# Editing a minibinder against HypA

The target is hydrogenase maturation factor HypA from Actinomycetes.

Target sequence: MHETGLSQAIVDAAVRRAAGRRVTGLRVRIGGHPVDPGVVTQGIQLAAAGTVAADAAVDLVLEPMTVACHDCGRRGPVDDHLAMVACPQCGGVDIEVTGTDDVVLESITVDVVEPPALVPAAASHDPGSADA

Starting binder sequence: QVEYTPNPGGGNSYTYRVGLPIKIYEYMKEFYSDIIPALKEKYKTLAAKNEKSKAKLTEKKLKYYEKLLEKVKRQ

Predicted complex (target, then binder):
Amino acid sequence: MHETGLSQAIVDAAVRRAAGRRVTGLRVRIGGHPVDPGVVTQGIQLAAAGTVAADAAVDLVLEPMTVACHDCGRRGPVDDHLAMVACPQCGGVDIEVTGTDDVVLESITVDVVEPPALVPAAASHDPGSADA
Amino acid sequence: QVEYTPNPGGGNSYTYRVGLPIKIYEYMKEFYSDIIPALKEKYKTLAAKNEKSKAKLTEKKLKYYEKLLEKVKRQ
């Protein structure tokens, strides 16, 4: 399943960018053909297990490409790679595909500990095991 | 782009968004690698049926995605 490789690549990029900070959110823009967002989200969560991104909220922005057939007039999303080859309705090859095929990790959201320079010593009494 | 947003529960930690986009080339490689064999098969079928115009359209798409795959492999 190609989504497994996608999910691992997204998590690897996020963890590298986080530089040891806890990741609380991922925003991913997915072009190309439609993906099942539940499958991709679950794949990301599975790949993120044991990493700083294990609990990240996943925000998928789906932007599938569109196929327009000049033979029958059908317009619609690219459902899978076969729609890049021929019209899914009529089998015609005079098709035009528009949109982006990029997949982009657009941003991560990370937690940081408050910089110590301006915080009084009393505010640092929370040991990290209680509500802060 | 880095923004600090204080956590709603108060004080000692912040969340921020790191907005520098990173392209995920592994998916693009897989996407093109699925398309290319399907285009090759379609081309052979159309050529065998002597559908020259359709075969040319298919070959143009095939060459386009072959070039894209080679570019992405260099990433």
């Amino acid at each position: 399943m190609h989504e497994t490789g996608l999910s691992q690549a997204i998590v690897d990029a996020a963890v590298r960018r986080a530089a040891g900070r806890r990741v609380t959110g991922l925003r991913v823009r997915i072009g190309g053909h439609p993906v099942d967002p539940g499958v991709v989200t679950q794949g990301i969560q599975l790949a993120a297990a044991g990493t700083v991104a294990a609990d990240a909220a996943v925000d998928l922005v789906l932007e599938p490409m569109t196929v327009a057939c000049h033979d029958c007039g059908r317009r619609g999303p690219v459902d899978d790679h076969l729609a890049m080859v021929a019209c899914p309705q009529c089998g015609g090859v005079d098709i035009e595909v528009t949109g982006t095929d990029d997949v982009v990790l657009e941003s991560i959201t990370v937690d940081v500990v408050e910089p110590p320079a301006l915080v009084p010593a009393a505010a640092s009494h929370d040991p990290g095991s209680a509500d802060a | 782009q880095v923004e600090y947003t204080p956590n709603p529960g108060g004080g000692n930690s912040y969340t921020y968004r790191v907005g520098l986009p990173i392209k995920i080339y592994e998916y693009m490689k897989e996407f093109y690698s699925d398309i290319i064999p399907a285009l090759k098969e379609k081309y052979k079928t159309l050529a065998a049926k002597n559908e020259k115009s359709k075969a040319k359209l298919t070959e143009k798409k095939l060459k386009y995605y072959e070039k894209l795959l080679e570019k992405v492999k260099r990433q």

Every structure and binding outcome here comes from prediction, and none is measured.

## Step 1: Y14H, L20Y, I24F

With Y14H, L20Y and I24F, predicted binding is weaker, so the starting design remains the baseline. The backbone hydrogen bond at position 14 moves from target V112 to V110, and Y20 adds bonds to target R16 and L105. I24 nestles against target A9, I10 and V103, whereas F24 meets G5 and L6 and loses the backbone bond to V103. The ring may be too bulky, though no edit is isolated.

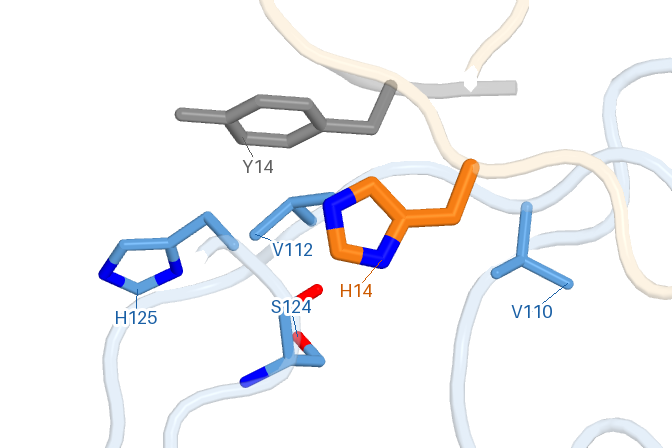
Y14H near target V110 and V112, with the old side chain gray, the new one orange and target residues blue. These views use one predicted model apiece and draw its polar contacts as dashes; the text follows the consensus of the predictions, so the two can differ.

## Step 2: V18L, D34K, K61R

V18L, D34K and K61R together come out ahead in the prediction and are carried forward. L18 adds contact with target L105, and its backbone partner changes from I108 to E106. K34, like the aspartate, rests against target H81. In the binder's second helix, R61 hydrogen-bonds to the backbone of target V93 and I95, which lysine only grazes. Arginine's branched tip suits bridging backbone carbonyls, but any of the edits could contribute.

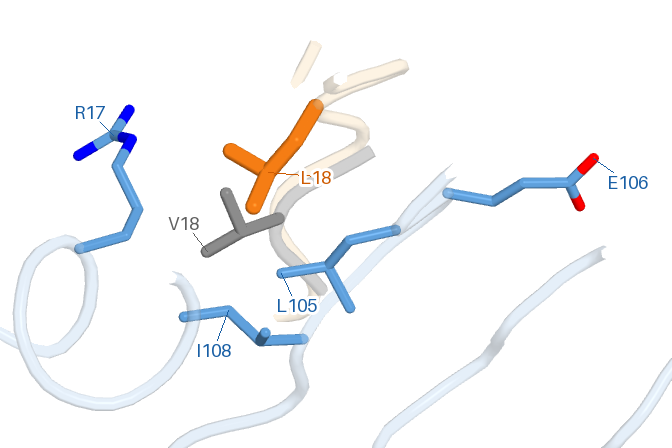
V18L beside target R17, L105, E106 and I108.

## Step 3: S13G, K34D

Predicted affinity falls with S13G and K34D, and neither is kept. Glycine removes the serine's hydrogen bond to target D111, while position 34 stays against target H81 with its charge reversed. The lost bond, a looser loop or the charge could be responsible.

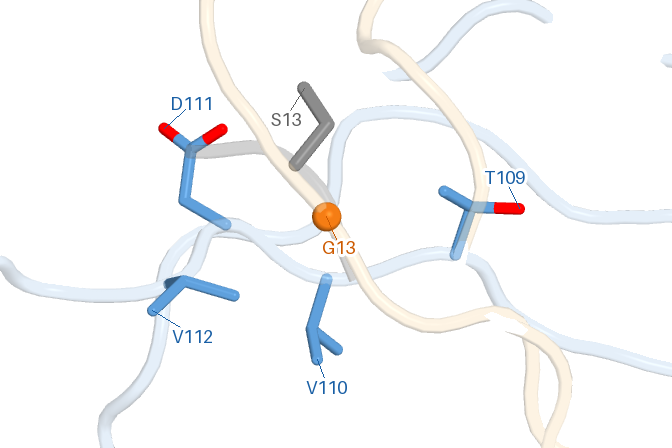
S13G beside target T109 through V112.

## Step 4: L20F, R61I, Y65F

L20F, R61I and Y65F give a far poorer predicted binder and are discarded. In the baseline, L20 pairs with the backbone of target L105, R61 bonds to target V93 and I95, and Y65 leans on target M84. The edited binder cannot be placed reliably, so its contacts offer no explanation. Isoleucine's inability to make arginine's side-chain hydrogen bonds is one possible cause.

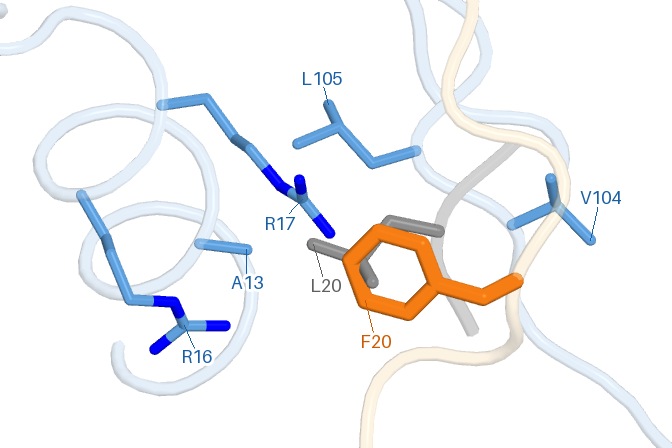
L20F with target A13, R16, R17, V104 and L105.

## Step 5: M28A, I35P, Y65H

Predicted binding is essentially unchanged by M28A, I35P and Y65H, and the baseline stands. A28 lets go of target D101, P35 keeps target H81 but loses M84, and H65 meets target M84 as the tyrosine does. New contacts elsewhere, such as binder L20 with target R17, may offset the losses. Proline usually strains a helix, yet no net cost appears.

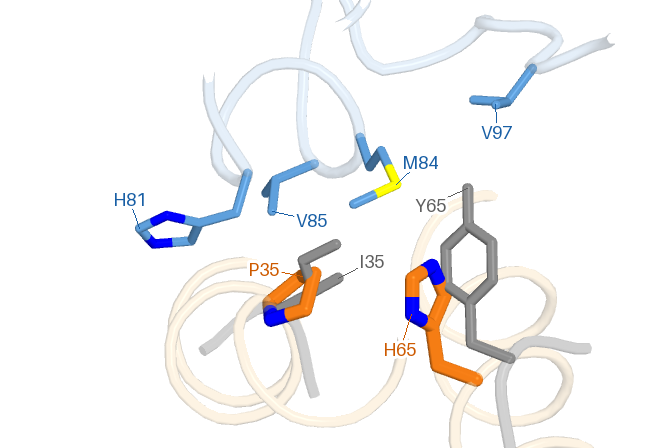
I35P and Y65H with target H81, M84, V85 and V97.

## Step 6: L20E, F31W

L20E and F31W improve predicted binding, and both enter the baseline. In the binder's first helix, W31 keeps the phenylalanine's contacts with target H33, H81 and M84, and trades P34 for V78 and D80. The larger ring plausibly covers this patch more fully. Position 20 leaves target L105 and bonds through its backbone to target R17.

The pose also shifts: binder N12 pairs with target E114 instead of V112, which now pairs with binder Y14. The gain cannot be assigned to either edit alone.

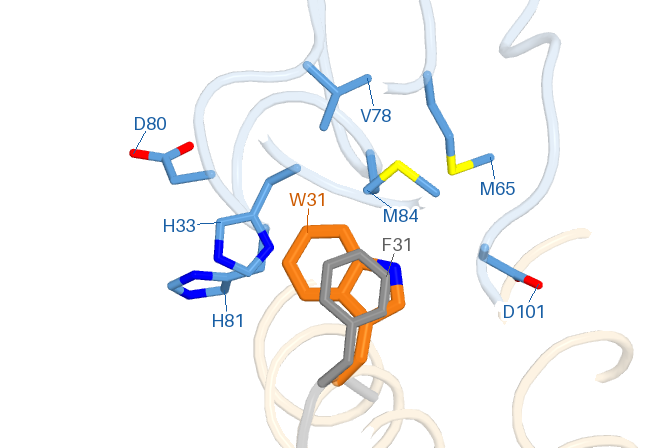
F31W among target H33, M65, V78, D80, H81, M84 and D101.

## Step 7: Y14L

Y14L comes out level in the prediction and is not adopted. Leucine loses the ring's contact with target E114 but preserves the backbone hydrogen bond to V112. This suggests that the strand position contributes mainly through its backbone.

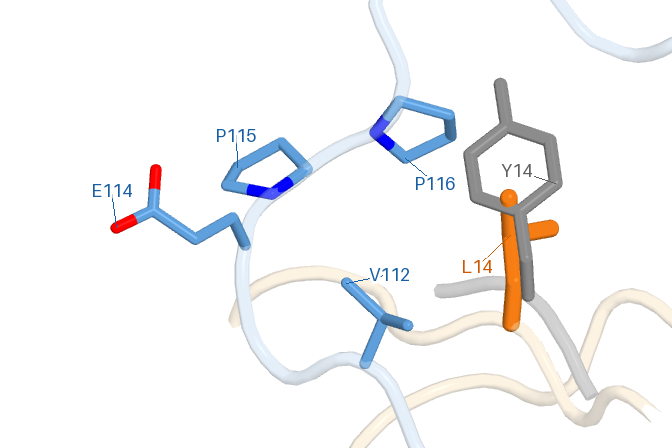
Y14L near target V112, E114, P115 and P116.

## Step 8: I24W

Predicted affinity falls sharply with I24W, so isoleucine stays. From a binder loop, I24 fits against target L6, A9, I10 and V103 and pairs with the V103 backbone. W24 touches only target G5 and L6, and the binder strand slips, moving Y14 from target V112 to V110. Phenylalanine shows the same local contacts in step 1, suggesting that this hydrophobic site cannot accommodate an aromatic ring.

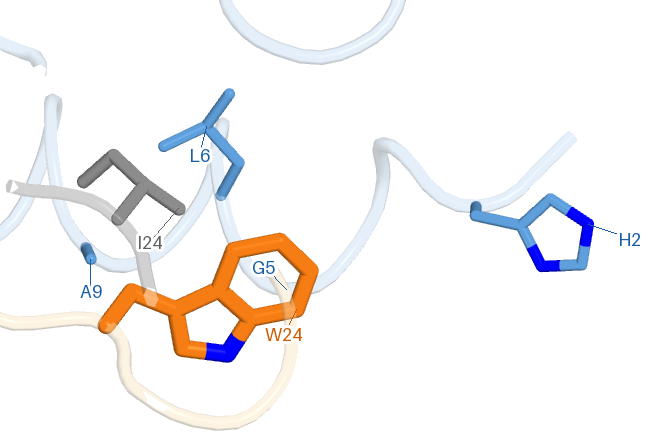
I24W beside target H2, G5, L6 and A9.

## Step 9: S13I, R61L

S13I with R61L comes out far behind in the prediction, and the baseline holds. I13 gains contact with target D111. L61 forfeits the hydrogen bonds to the backbone of target V93 and I95 and merely brushes M84 and V85. As in step 4, a large loss accompanies a nonpolar residue at 61, which hints at a need for hydrogen-bond donors, though neither step isolates it.

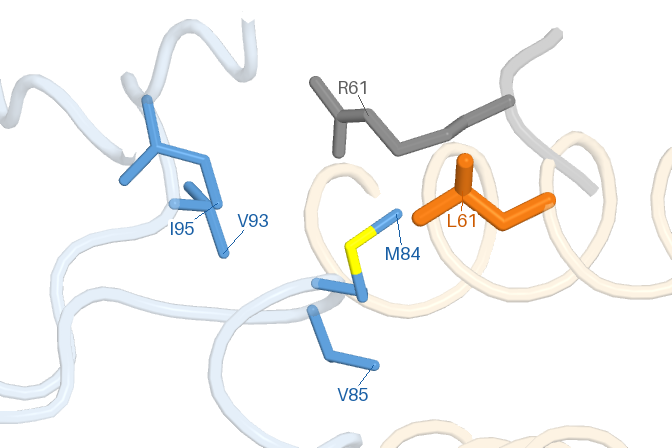
R61L with target M84, V85, V93 and I95.

## Step 10: R17S, W31F

Predicted binding is reduced by R17S and W31F, and both are dropped. The short serine loses the arginine's contact with target S107. F31 still meets target H33 and M84 and picks up G32 and M65, but gives up V78, D80 and H81. Either side chain's shorter reach could account for the result.

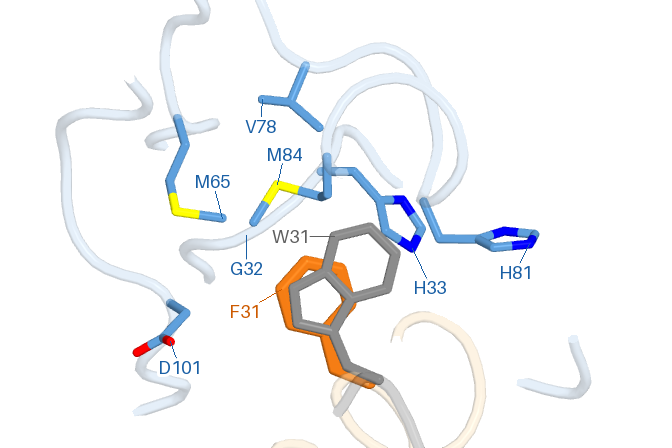
W31F among target G32, H33, M65, V78, H81, M84 and D101.

## Step 11: S13G, L57K

S13G and L57K leave predicted affinity about where it is, and neither is carried forward. Serine 13 hardly engages the target in this baseline, so glycine has little to remove, although binder N12 loses its backbone bond to target E114. K57 turns a simple contact with target D94 into a salt bridge. Such pairs often gain little where water competes for the charges.

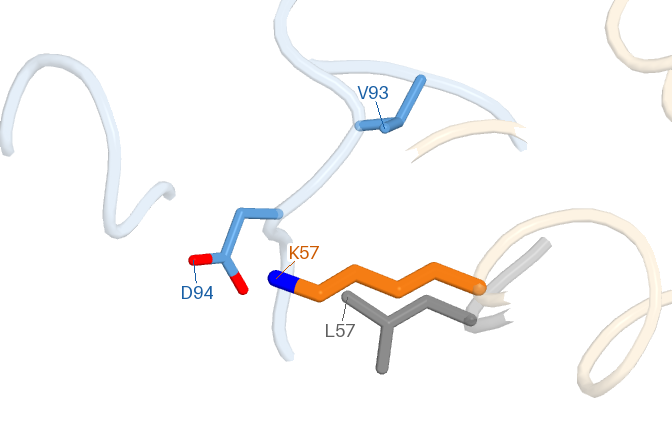
L57K beside target V93 and D94.

## Step 12: Y4R, L57H

Y4R and L57H yield a comparable predicted binder, leaving the baseline in place. Position 4, previously without a steady partner, forms a salt bridge with target E114. Position 57 moves from target D94 to V93 and bonds to its backbone. Losses elsewhere may cancel these gains, including binder R61's bond to that same valine and binder Y16's contact with target V110.

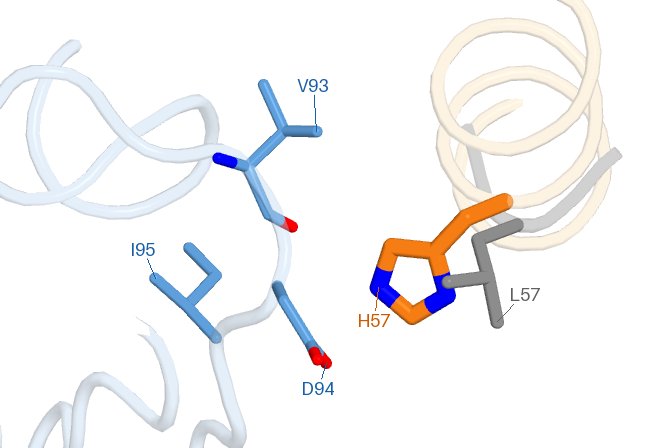
L57H with target V93, D94 and I95.

## Step 13: R17S, K34D

Predicted binding holds steady with R17S and K34D, which are not kept. S17 largely withdraws from target S107, and D34 leaves target H81 to skim M1. Neither old contact seems essential in this baseline. Since R17S is tolerated here, W31F becomes the likelier cause of the loss in step 10.

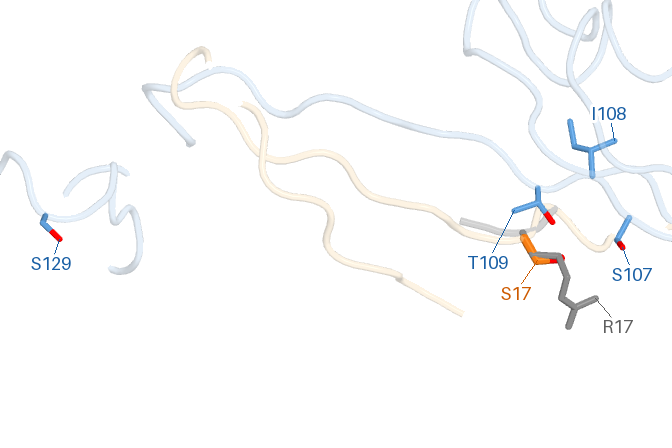
Binder R17S near target S107, I108 and T109.

## Step 14: L57H

L57H alone makes no clear difference to predicted binding, and leucine stays. Histidine again trades target D94 for a hydrogen bond to the V93 backbone. Binder R61 releases target V93 and I95 and bonds to the backbone of M84 instead. The two binder side chains may compete for one stretch of target, exchanging bonds without net benefit.

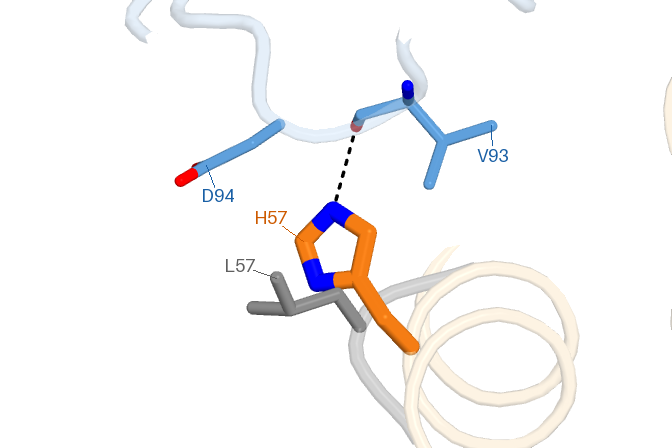
L57H beside target V93 and D94.

## Step 15: R17L, W31I, T58F

With R17L, W31I and T58F, predicted binding is much weaker, and the edits are set aside. L17 only grazes target S107, while F58 gains contact with target V85 and V93. I31 has no lasting hold on the patch that tryptophan covers, and the binder strand slips as in step 8. Losing the large ring is a plausible cause, consistent with step 10, but the other edits may contribute.

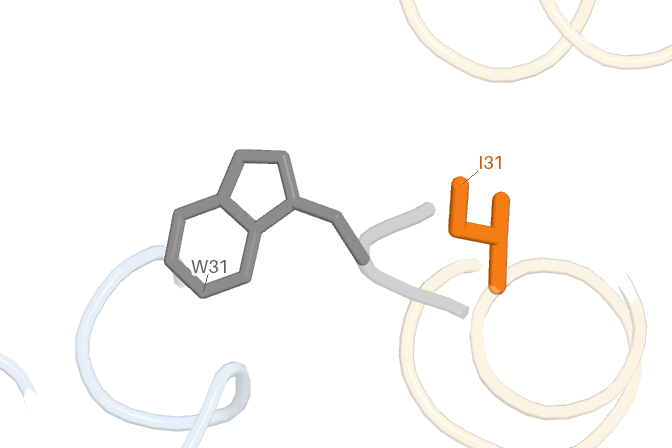
W31I, with no target residue close enough to be drawn.

## Step 16: M28Q

Predicted affinity rises with M28Q, which joins the baseline. Methionine simply lies against target D102, whereas glutamine hydrogen-bonds to the side chains of D101 and D102 and to the D101 backbone. An amide of similar length can donate bonds that methionine cannot, which probably suits this acidic loop. Elsewhere, binder W31 gains target M65, and binder R61 loses its packing against target I95.

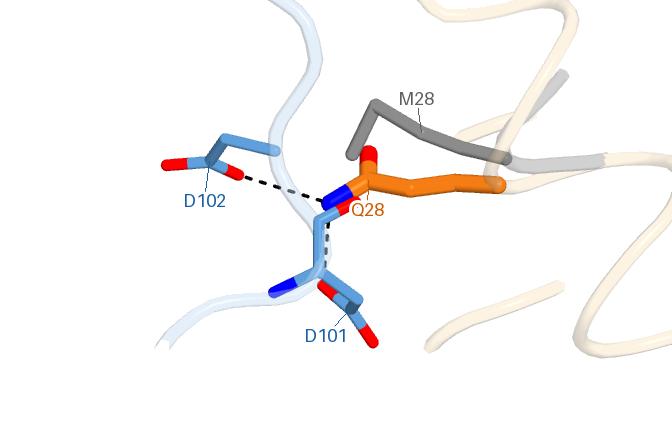
M28Q beside target D101 and D102.

## Step 17: K23L, Y27H, K54M

K23L, Y27H and K54M make a poorer predicted binder and are not retained. L23 still touches target D102 but cannot form the lysine's salt bridge. Y27 spans target M1, G32, H33, D101 and V103 and hydrogen-bonds to H33, while the smaller histidine keeps only V103. M54 preserves the contact with target V93. The contacts point toward positions 23 and 27 without separating them.

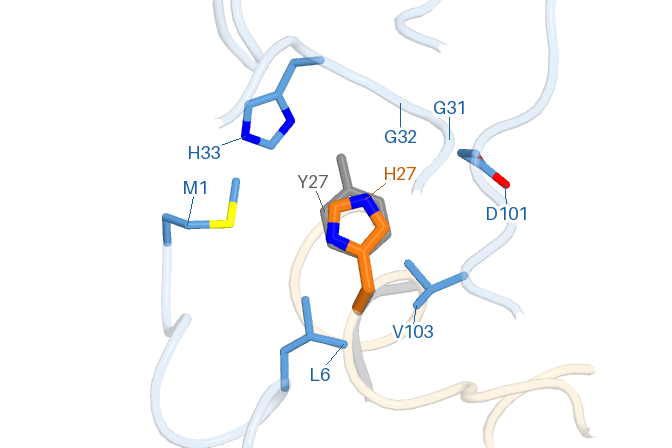
Y27H among target M1, G32, H33, D101 and V103.

## The resulting design

The best design is the baseline from step 16, carrying V18L, L20E, M28Q, F31W, D34K and K61R. It is a far better predicted binder than the start, and its interface is modelled with confidence.

Final binder sequence: QVEYTPNPGGGNSYTYRLGEPIKIYEYQKEWYSKIIPALKEKYKTLAAKNEKSKAKLTEKRLKYYEKLLEKVKRQ

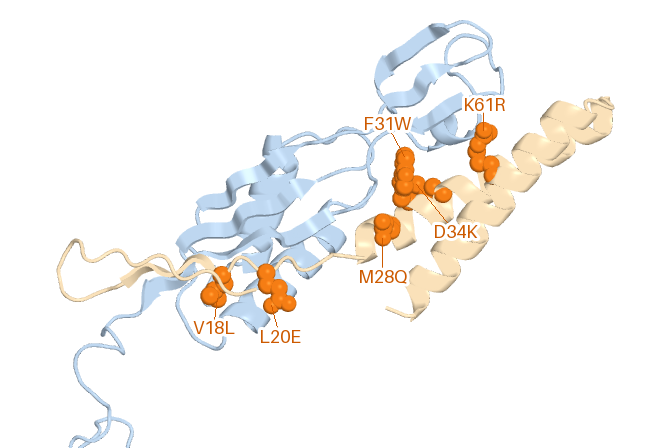
The final complex, with the target pale blue, the binder pale orange and side chains that differ from the start as orange spheres.

## What HypA wants from a binder

The predictions favor backbone pairing along the target's strand: binder positions 14, 16, 18, 22 and 24 pair with target V112, V110, I108, L105 and V103, respectively. Binder Y16, L18 and I22 add hydrophobic contact, and position 14 accepts leucine as well as tyrosine. Position 24 favors compact, aliphatic isoleucine against target A9, I10 and V103.

In the binder's helices, the clearest preference is for glutamine at 28, donating hydrogen bonds to target D101 and D102. Combined edits also support a large aromatic at 31, spanning target H33, H81 and M84, and arginine at 61, within reach of the target backbone around V93 and I95. More tentatively, they favor keeping binder K23 for its salt bridge and Y27 for its broad, partly polar contact.

The predictions argue against aromatic bulk at 24 and, less directly, against smaller side chains at 31 and nonpolar ones at 61. New salt bridges or hydrogen bonds from binder positions 4 and 57 bring no clear predicted gain, so an added contact is best judged alongside whatever is lost elsewhere.